# Shaping a minibinder against 3-oxoacyl-ACP reductase

Target: MLDTKKTAIITGASQGIGAGLVEAFLQRGNCVVANSRNISKANPFPASLDLALVDGDISDPSTAAKIVDTAVSRFGRIDALINNAGIYFSKHFTDYTVDDLRSLVSVNIEGFLFITQLTVKRMLAQKTEGSVVNITTTMAGHPIAGINSAVPMITKGGLEAVTRSLAMEYAKEGIRVNAVAPGIVDTPMHKDDPKDFLKTLQPMGQLSEVKDIVDAIIYLTEARQVTGEVLHVDGGAHVGRW

Starting binder: SLAFEEDDDEETKEKKRKLTKMVGRIELSRFGVDFDEEEIDEKFDPDNPQVQELAFEFLRPVFGSDEEAFALYD

In silico complex, binder last:
């Protein structure tokens, strides 16, 4: 009898939190399908029989189909989805254009929708338990003075609501749906930033590490009784003034 | 202000660019998004006056003066 490895799909996987997730899920004995627009070219990972890379813009429905087809053909199952792909930019509210809204919705909403529909359909057909974790933002519930992000917040606020709705819809089928809301995470993106200043922006006086976010996502993926939760991993930045 | 003034020397302009991009990275991080350098330059162009103004709006309540903000890069 063969032990069956579980399979995780990770979007936005080529850098930062996404790359950390790929490495961590592989280390835990999972197969991984990792997606970003150009992940094959940017490939930060050692070769592995347990890792498949899928190029494509997550906003394209054909990308979602290719990801799910790859997970099934290479690894035979889907057990977890981490919706990490996203885009963001800020403007004064009255300066956002229709094209800005369409681009934000295309990646942050449609890019979530297409892959999640196909993944949940596959989990239901497998008759297996499953987990979906969405990356949201502390700013969706806890806006920050001087950060003008109203239109992007439509997308992440929507993801928080959808997290709870899907958690309720699929609870009886054992498909859990949760979210992680990160604070300031010390990824390579911040390599040239003054760290002593960034630390002051979280109440605990430290940046979160990629490992802190990854550990939270792994917890939610494996936590049999946790569904519909939005877990803040931000050193307390969501709580109030400090 | 992070807007370039006619009498700004290159050192001052470079400090303003660094601050502008730092704020963009703070916003991306809190939104849960990682961009590479090309994406940051596209969406958080440090020479764009509107981007400079947005970054200053975040920094203004944090620092008592422009000199305090510039000192991050001394």
């Amino acid at each position: 009898m063969l032990d069956t490895k579980k399979t995780a799909i990770i979007t936005g996987a080529s850098q930062g939190i996404g790359a950390g997730l790929v490495e961590a899920f592989l280390q835990r004995g999972n197969c991984v399908v990792a997606n970003s627009r150009n992940i094959s070219k940017a490939n930060p990972f050692p070769a592995s029989l347990d890792l498949a890379l899928v190029d494509g813009d997550i906003s394209d429905p054909s990308t979602a189909a290719k990801i799910v087809d790859t997970a099934v053909s290479r690894f035979g199952r889907i057990d977890a989805l981490i919706n990490n792909a996203g885009i963001y930019f800020s403007k004064h509210f009255t300066d956002y254009t229709v094209d800005d809204l369409r681009s934000l919705v295309s990646v942050n909403i449609e890019g979530f929708l297409f892959i999640t529909q196909l993944t949940v359909k596959r989990m239901l057909a497998q008759k297996t338990e499953g987990s979906v974790v969405n990356i949201t933002t502390t700013m969706a519930g806890h806006p920050i003075a001087g950060i003008n992000s109203a239109v992007p917040m439509i997308t992440k606020g929507g993801l928080e609501a959808v997290t709870r709705s899907l958690a309720m819809e699929y609870a009886k089928e054992g498909i859990r749906v949760n979210a992680v809301a990160p604070g300031i995470v010390d990824t390579p993106m911040h390599k040239d930033d003054p760290k002593d200043f960034l630390k002051t922006l979280q109440p605990m006086g430290q940046l979160s590490e990629v490992k802190d976010i990854v550990d939270a996502i792994i917890y939610l993926t494996e936590a049999r009784q946790v569904t519909g939760e939005v877990l803040h991993v931000d050193g307390g930045a969501h709580v109030g003034r400090w | 202000s992070l807007a370039f003034e006619e009498d700004d020397d290159e050192e001052t302009k470079e400090k303003k660019r660094k601050l502008t991009k730092m704020v963009g990275r703070i916003e991306l991080s809190r939104f849960g998004v990682d961009f590479d350098e090309e994406e940051i330059d596209e969406k958080f162009d440090p020479d764009n006056p509107q981007v400079q103004e947005l970054a200053f709006e975040f920094l203004r309540p944090v620092f008592g003066s422009d000199e305090e903000a510039f000192a991050l890069y001394d």

The binder's first helix and the loop after it lie in a site lined by target Y88, M139, M153, I184 and M189. Its later helices reach target H92, N148, P194 and F197. All structures and outcomes here are inferred from structure prediction, not measured. The current lead begins as the starting binder. Changed residues are always the binder's, and their contact partners are the target's.

## 1. F31I + F35D + F44L + F58L

F31 sits among target Y88, M139, P152 and M153. F35 touches I87, F44 touches Y88, and F58 meets I147 and L201. The variant's predicted affinity falls sharply, and no reliable pose emerges. Removing four aromatic rings probably costs too much packing.

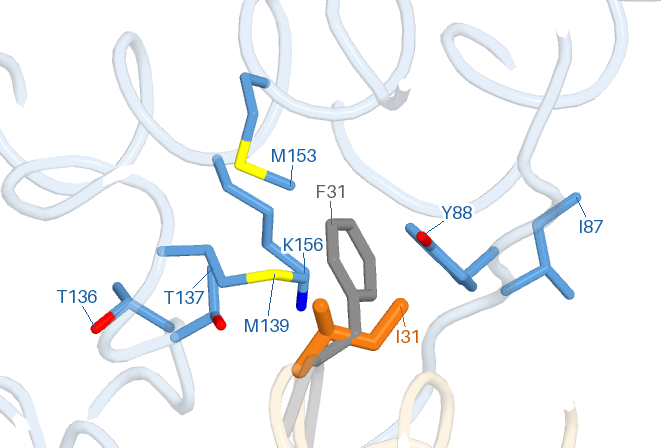
F31I beside target Y88, M139 and M153, with the old side chain gray, the new one orange and the target blue. The close-ups each come from a single predicted structure, whose polar contacts are dashed; the text counts only contacts that most of the models share.

## 2. I26V + E37M

I26 rests against target L198 and L201, while E37 grazes K191. Swapped into the current lead, these changes severely impair modelled binding. V26 trades L198 for I184, and M37 reaches M189. Binder D34 loses hydrogen bonds to target Q15 and T187, which may explain part of the drop.

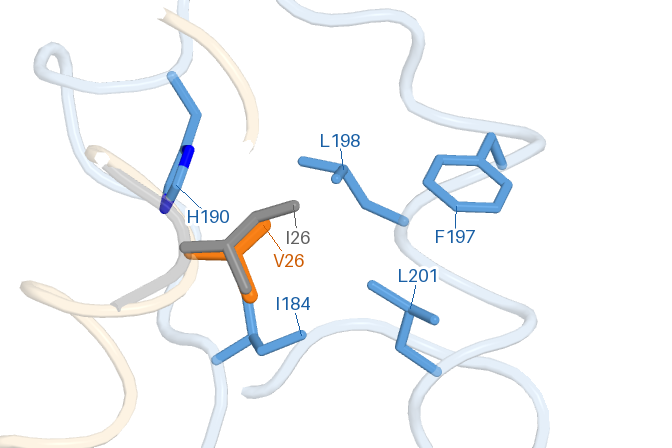
I26V near target I184, L198 and L201.

## 3. F31W + G32V + E39D + L72S

F31 fills its pocket, and neighboring G32 brushes target N84 and T136. E39 forms a salt bridge with R37, and L72 covers P194 and F197. This variant is predicted to lose much of its affinity and cannot be placed reliably. Added bulk at 31 and 32 may crowd the pocket.

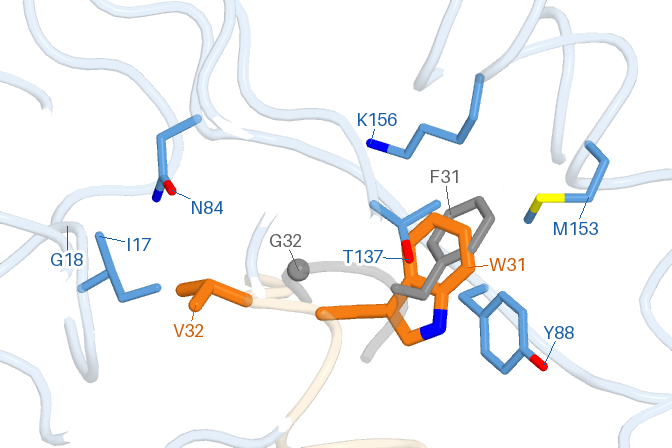
F31W and G32V near target N84, Y88 and M153.

## 4. F58L + V62T

In helix 3, F58 contacts target G146, I147 and L201, and V62 contacts F197. Applied together, the changes strongly disfavor computed binding, leaving the pose uncertain. A smaller side chain and a more polar one probably cover this greasy patch poorly.

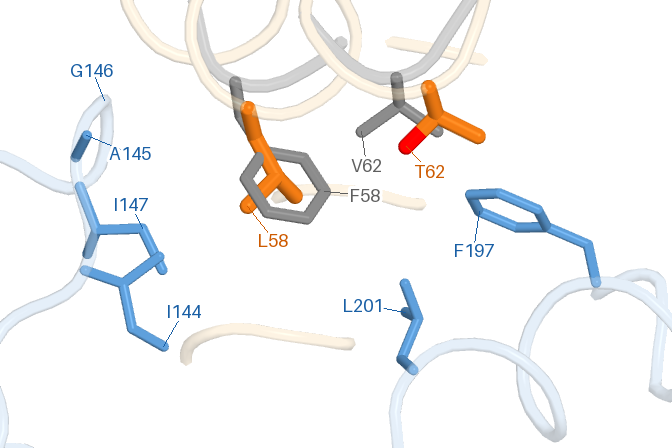
F58L and V62T near target I147, F197 and L201.

## 5. I26M + E27G + E53W + E57R

I26 meets target L198 and L201, and E27 hydrogen-bonds to Y88 and S90. E53 touches H92, and E57 bonds to H92 and N148. Predicted affinity decreases steeply, with no dependable pose. Glycine cannot make E27's side-chain bonds and may also loosen helix 1.

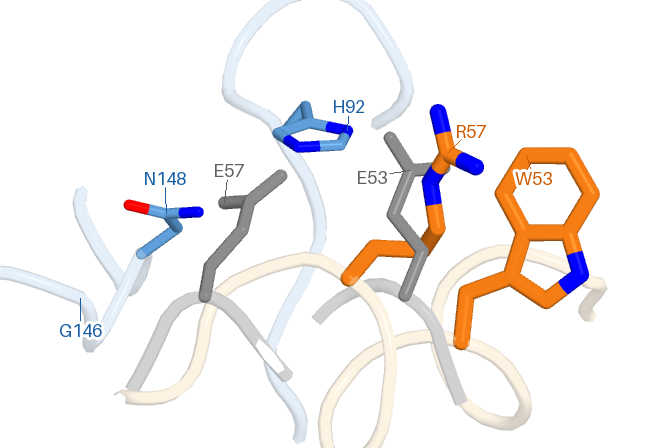
E57R and E53W, laid onto the earlier pose, near target H92 and N148.

## 6. R25Y + E27D + L28K + D34N

R25 pairs with target D193, E27 bonds to Y88 and S90, L28 lies against Y88 and M189, and D34 bonds to Q15, I17 and T187. The combination greatly impairs modelled binding, and its placement is unclear. Losing a salt bridge while disturbing two hydrogen-bond networks is a plausible cause.

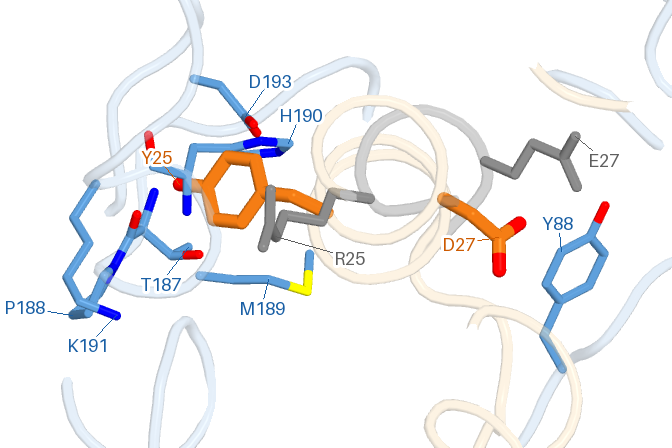
E27D and R25Y, laid onto the earlier pose, near target Y88, M189 and D193.

## 7. R25T + L28K + F35L + K43E

R25 and L28 share target M189, F35 touches I87, and K43 touches F89. The variant suffers a large loss of computed affinity and has no trustworthy pose. Threonine cannot replace R25's salt bridge, and lysine may sit badly between Y88 and M189.

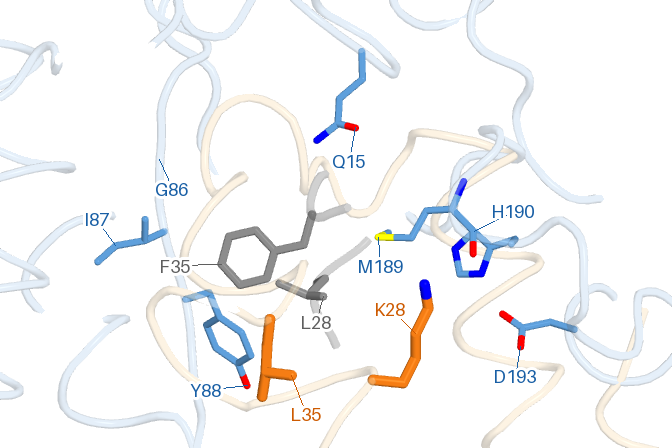
F35L and L28K, laid onto the earlier pose, near target I87, Y88 and M189.

## 8. I26V + L28R + R30A + Y73Q

I26 contacts target L198 and L201, L28 contacts Y88 and M189, and Y73 contacts P194. R30 stretches across M139, I144 and I184. These changes disfavor predicted binding. V26 again trades L198 for I184, R28 bonds to Y88's backbone but leaves M189, and Q73 only skims P194. A30 keeps its backbone bond to T137 but gives up both isoleucines, suggesting an underfilled pocket.

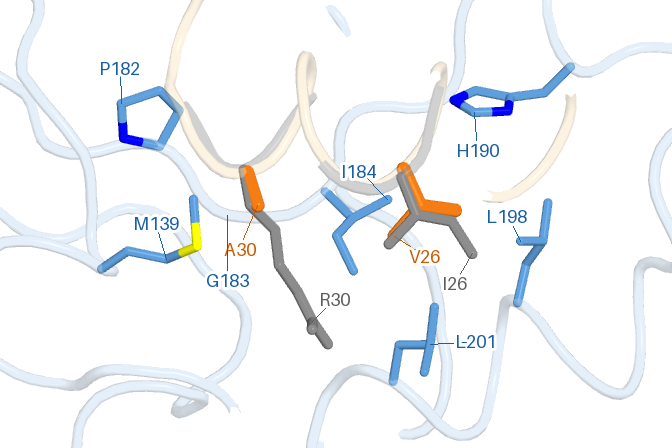
R30A and I26V near target M139, I184 and L201.

## 9. S29T + F35K + E57L + F58M

S29 hydrogen-bonds to target H190 and V185's backbone. F35 touches I87, E57 bonds to H92 and N148, and F58 meets I147 and L201. Modelled affinity drops sharply, and the pose is unresolved. Leucine cannot make E57's side-chain bonds, but any of the four changes could contribute.

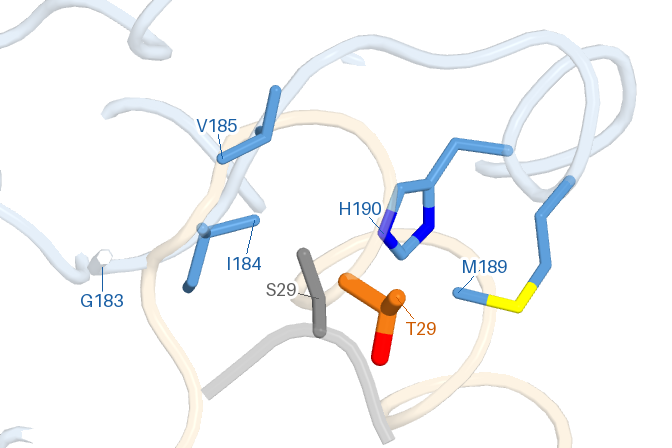
S29T, laid onto the earlier pose, near target V185 and H190.

## 10. R25L + L72V

R25 bonds to target M189's backbone and pairs with D193, while L72 covers P194 and F197. In the current lead, this pair badly impairs predicted binding, leaving no credible pose. The lost charge and a shorter reach toward F197 are both possible causes.

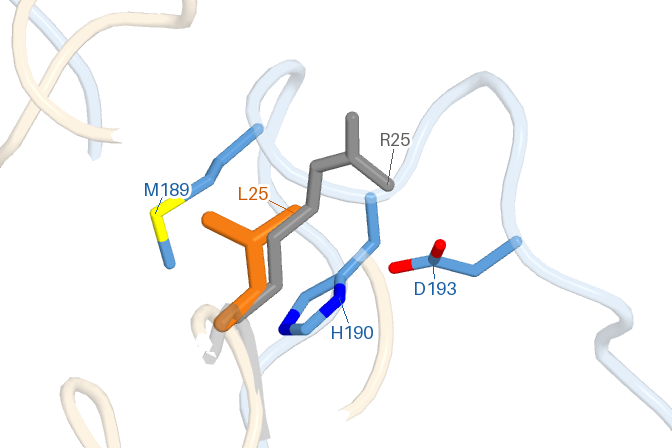
R25L, laid onto the earlier pose, near target M189 and D193.

## 11. R25K + E27D + I40Y + L54Q

R25 engages target D193, E27 engages Y88 and S90, I40 touches M189, and L54 lies against K91, H92 and N148. The variant loses much of its expected affinity and cannot be positioned with confidence. K25 and D27 preserve charge, so reach and shape may matter too, although the other changes could be responsible.

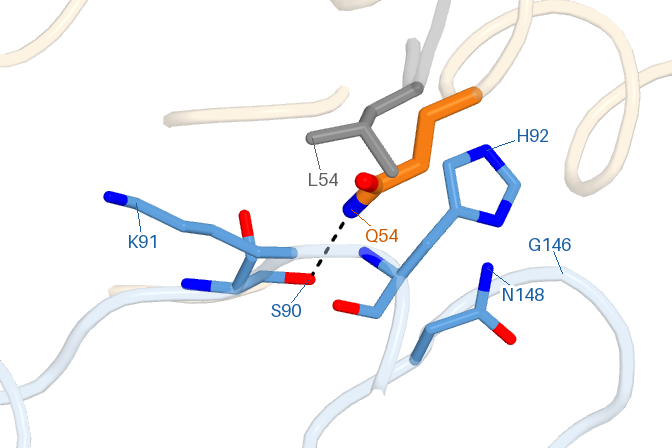
L54Q near target K91, H92 and N148.

## 12. S29W + L59M

S29 nestles against target I184, V185 and H190, whereas L59 hardly reaches F197. The pair strongly disfavors modelled binding, and no convincing pose remains. Tryptophan is the likelier cause, since it is probably too large for serine's niche.

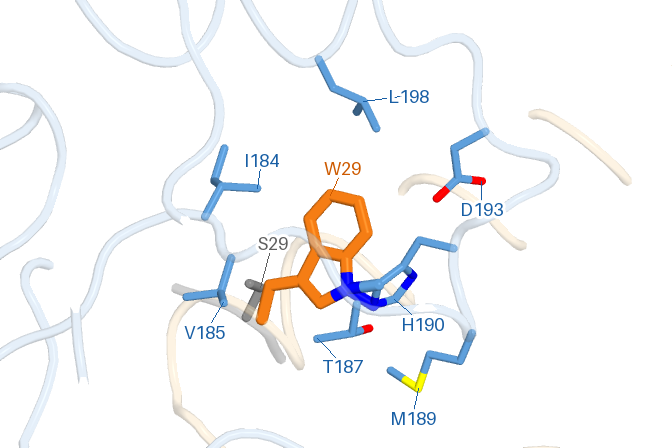
S29W near target I184, V185 and H190.

## 13. R30F + F35Y

R30 spans target M139, I144 and I184 and bonds to L201's backbone. F35 touches I87. Predicted affinity increases, and this variant becomes the current lead. F30 gives up the L201 bond but keeps the other contacts and adds T138 and G183. Y35 adds a hydrogen bond to Y88's backbone, and binder F31 gains one to target K156. A ring probably suits the largely nonpolar pocket at 30 better than a charge, though the two changes share the credit.

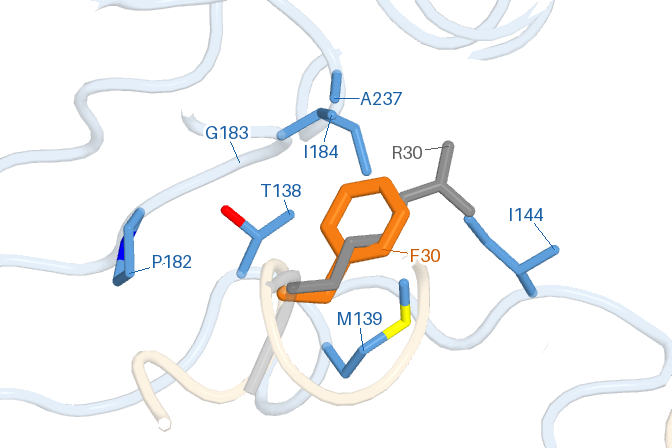
R30F near target T138, M139, I144 and I184.

## 14. P61E + Y73F

P61 has no lasting target contact, and Y73 rests on target P194. These changes leave modelled binding essentially unaltered and are not kept. E61 reaches A145 and F73 still meets P194, suggesting that the tyrosine hydroxyl matters little.

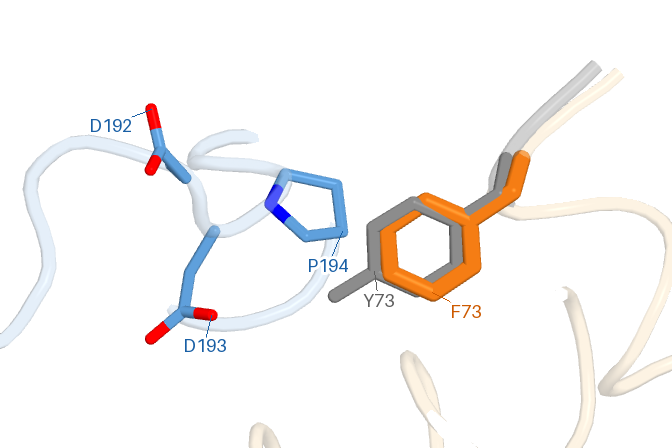
Y73F near target D193 and P194.

## 15. L28S + V33I + K43Y + P61E

L28 touches target Y88 and M189, V33 lies along G86 to Y88, K43 touches F89, and P61 is free. The variant gains predicted affinity and becomes the current lead. S28 keeps only M189, I33 keeps G86 and I87, Y43 covers both I87 and F89, and E61 meets A145. Binder E39 also gains a hydrogen bond to target Q15. Broader packing by Y43 may help, but no change is isolated.

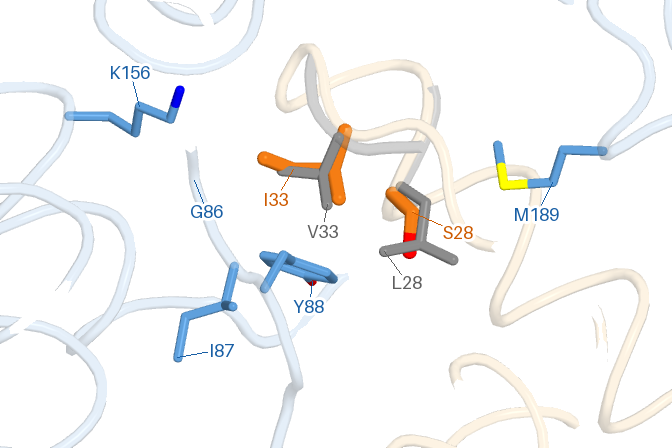
V33I and L28S near target I87, Y88 and M189.

## 16. M22V + E27R

M22 spans target D193, P194 and F197, and E27 bonds to Y88 and S90. Applied to the current lead, the pair disfavors computed binding and is dropped. V22 retains only D193, and R27 exchanges both hydrogen bonds for one to G146's backbone. Either loss could explain the decline.

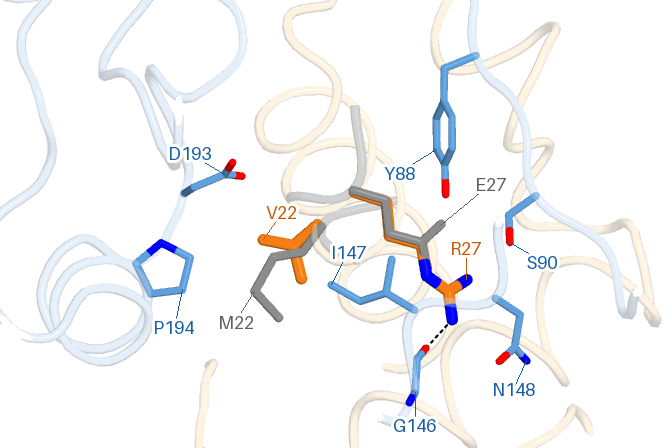
E27R and M22V near target Y88, S90, G146 and P194.

## The final design

The best design is variant 15, carrying L28S + R30F + V33I + F35Y + K43Y + P61E. Its modelled interface is confident, and its predicted binding is far better than the starting binder's.

Final binder: SLAFEEDDDEETKEKKRKLTKMVGRIESSFFGIDYDEEEIDEYFDPDNPQVQELAFEFLREVFGSDEEAFALYD

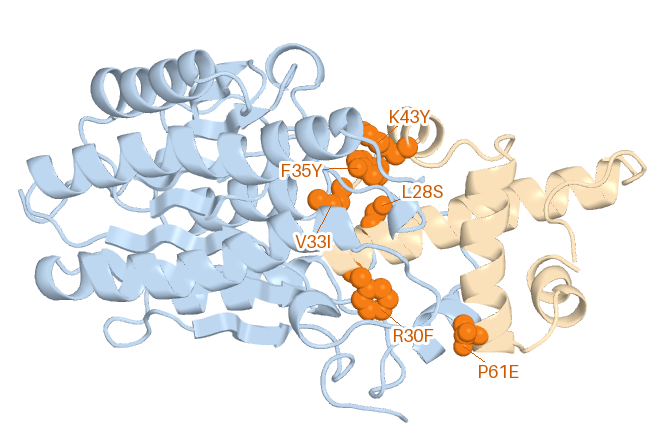
The final complex, with the target pale blue, the binder pale orange and the changed side chains as orange spheres.

## What this target wants

The predictions favor a nonpolar core on the binder: F30 against target M139, I144 and I184, and F31 among Y88, P152 and M153. Binder M22, I26, F58, V62 and L72 cover the target patch from P194 to L201, while tyrosines at 35 and 43 suit the I87 to F89 stretch.

Around this core, they favor retaining the polar pairings: binder R25 with target D193, E27 with Y88 and S90, a small S29 with H190, D34 with T187, and E57 with H92 and N148. Serine is tolerated at binder position 28, and phenylalanine at 73.

They disfavor added bulk at binder positions 29, 31 and 32, positive charge at 27 or 28, and smaller side chains in the nonpolar core. Because every variant combines changes, these preferences are inferences about individual positions.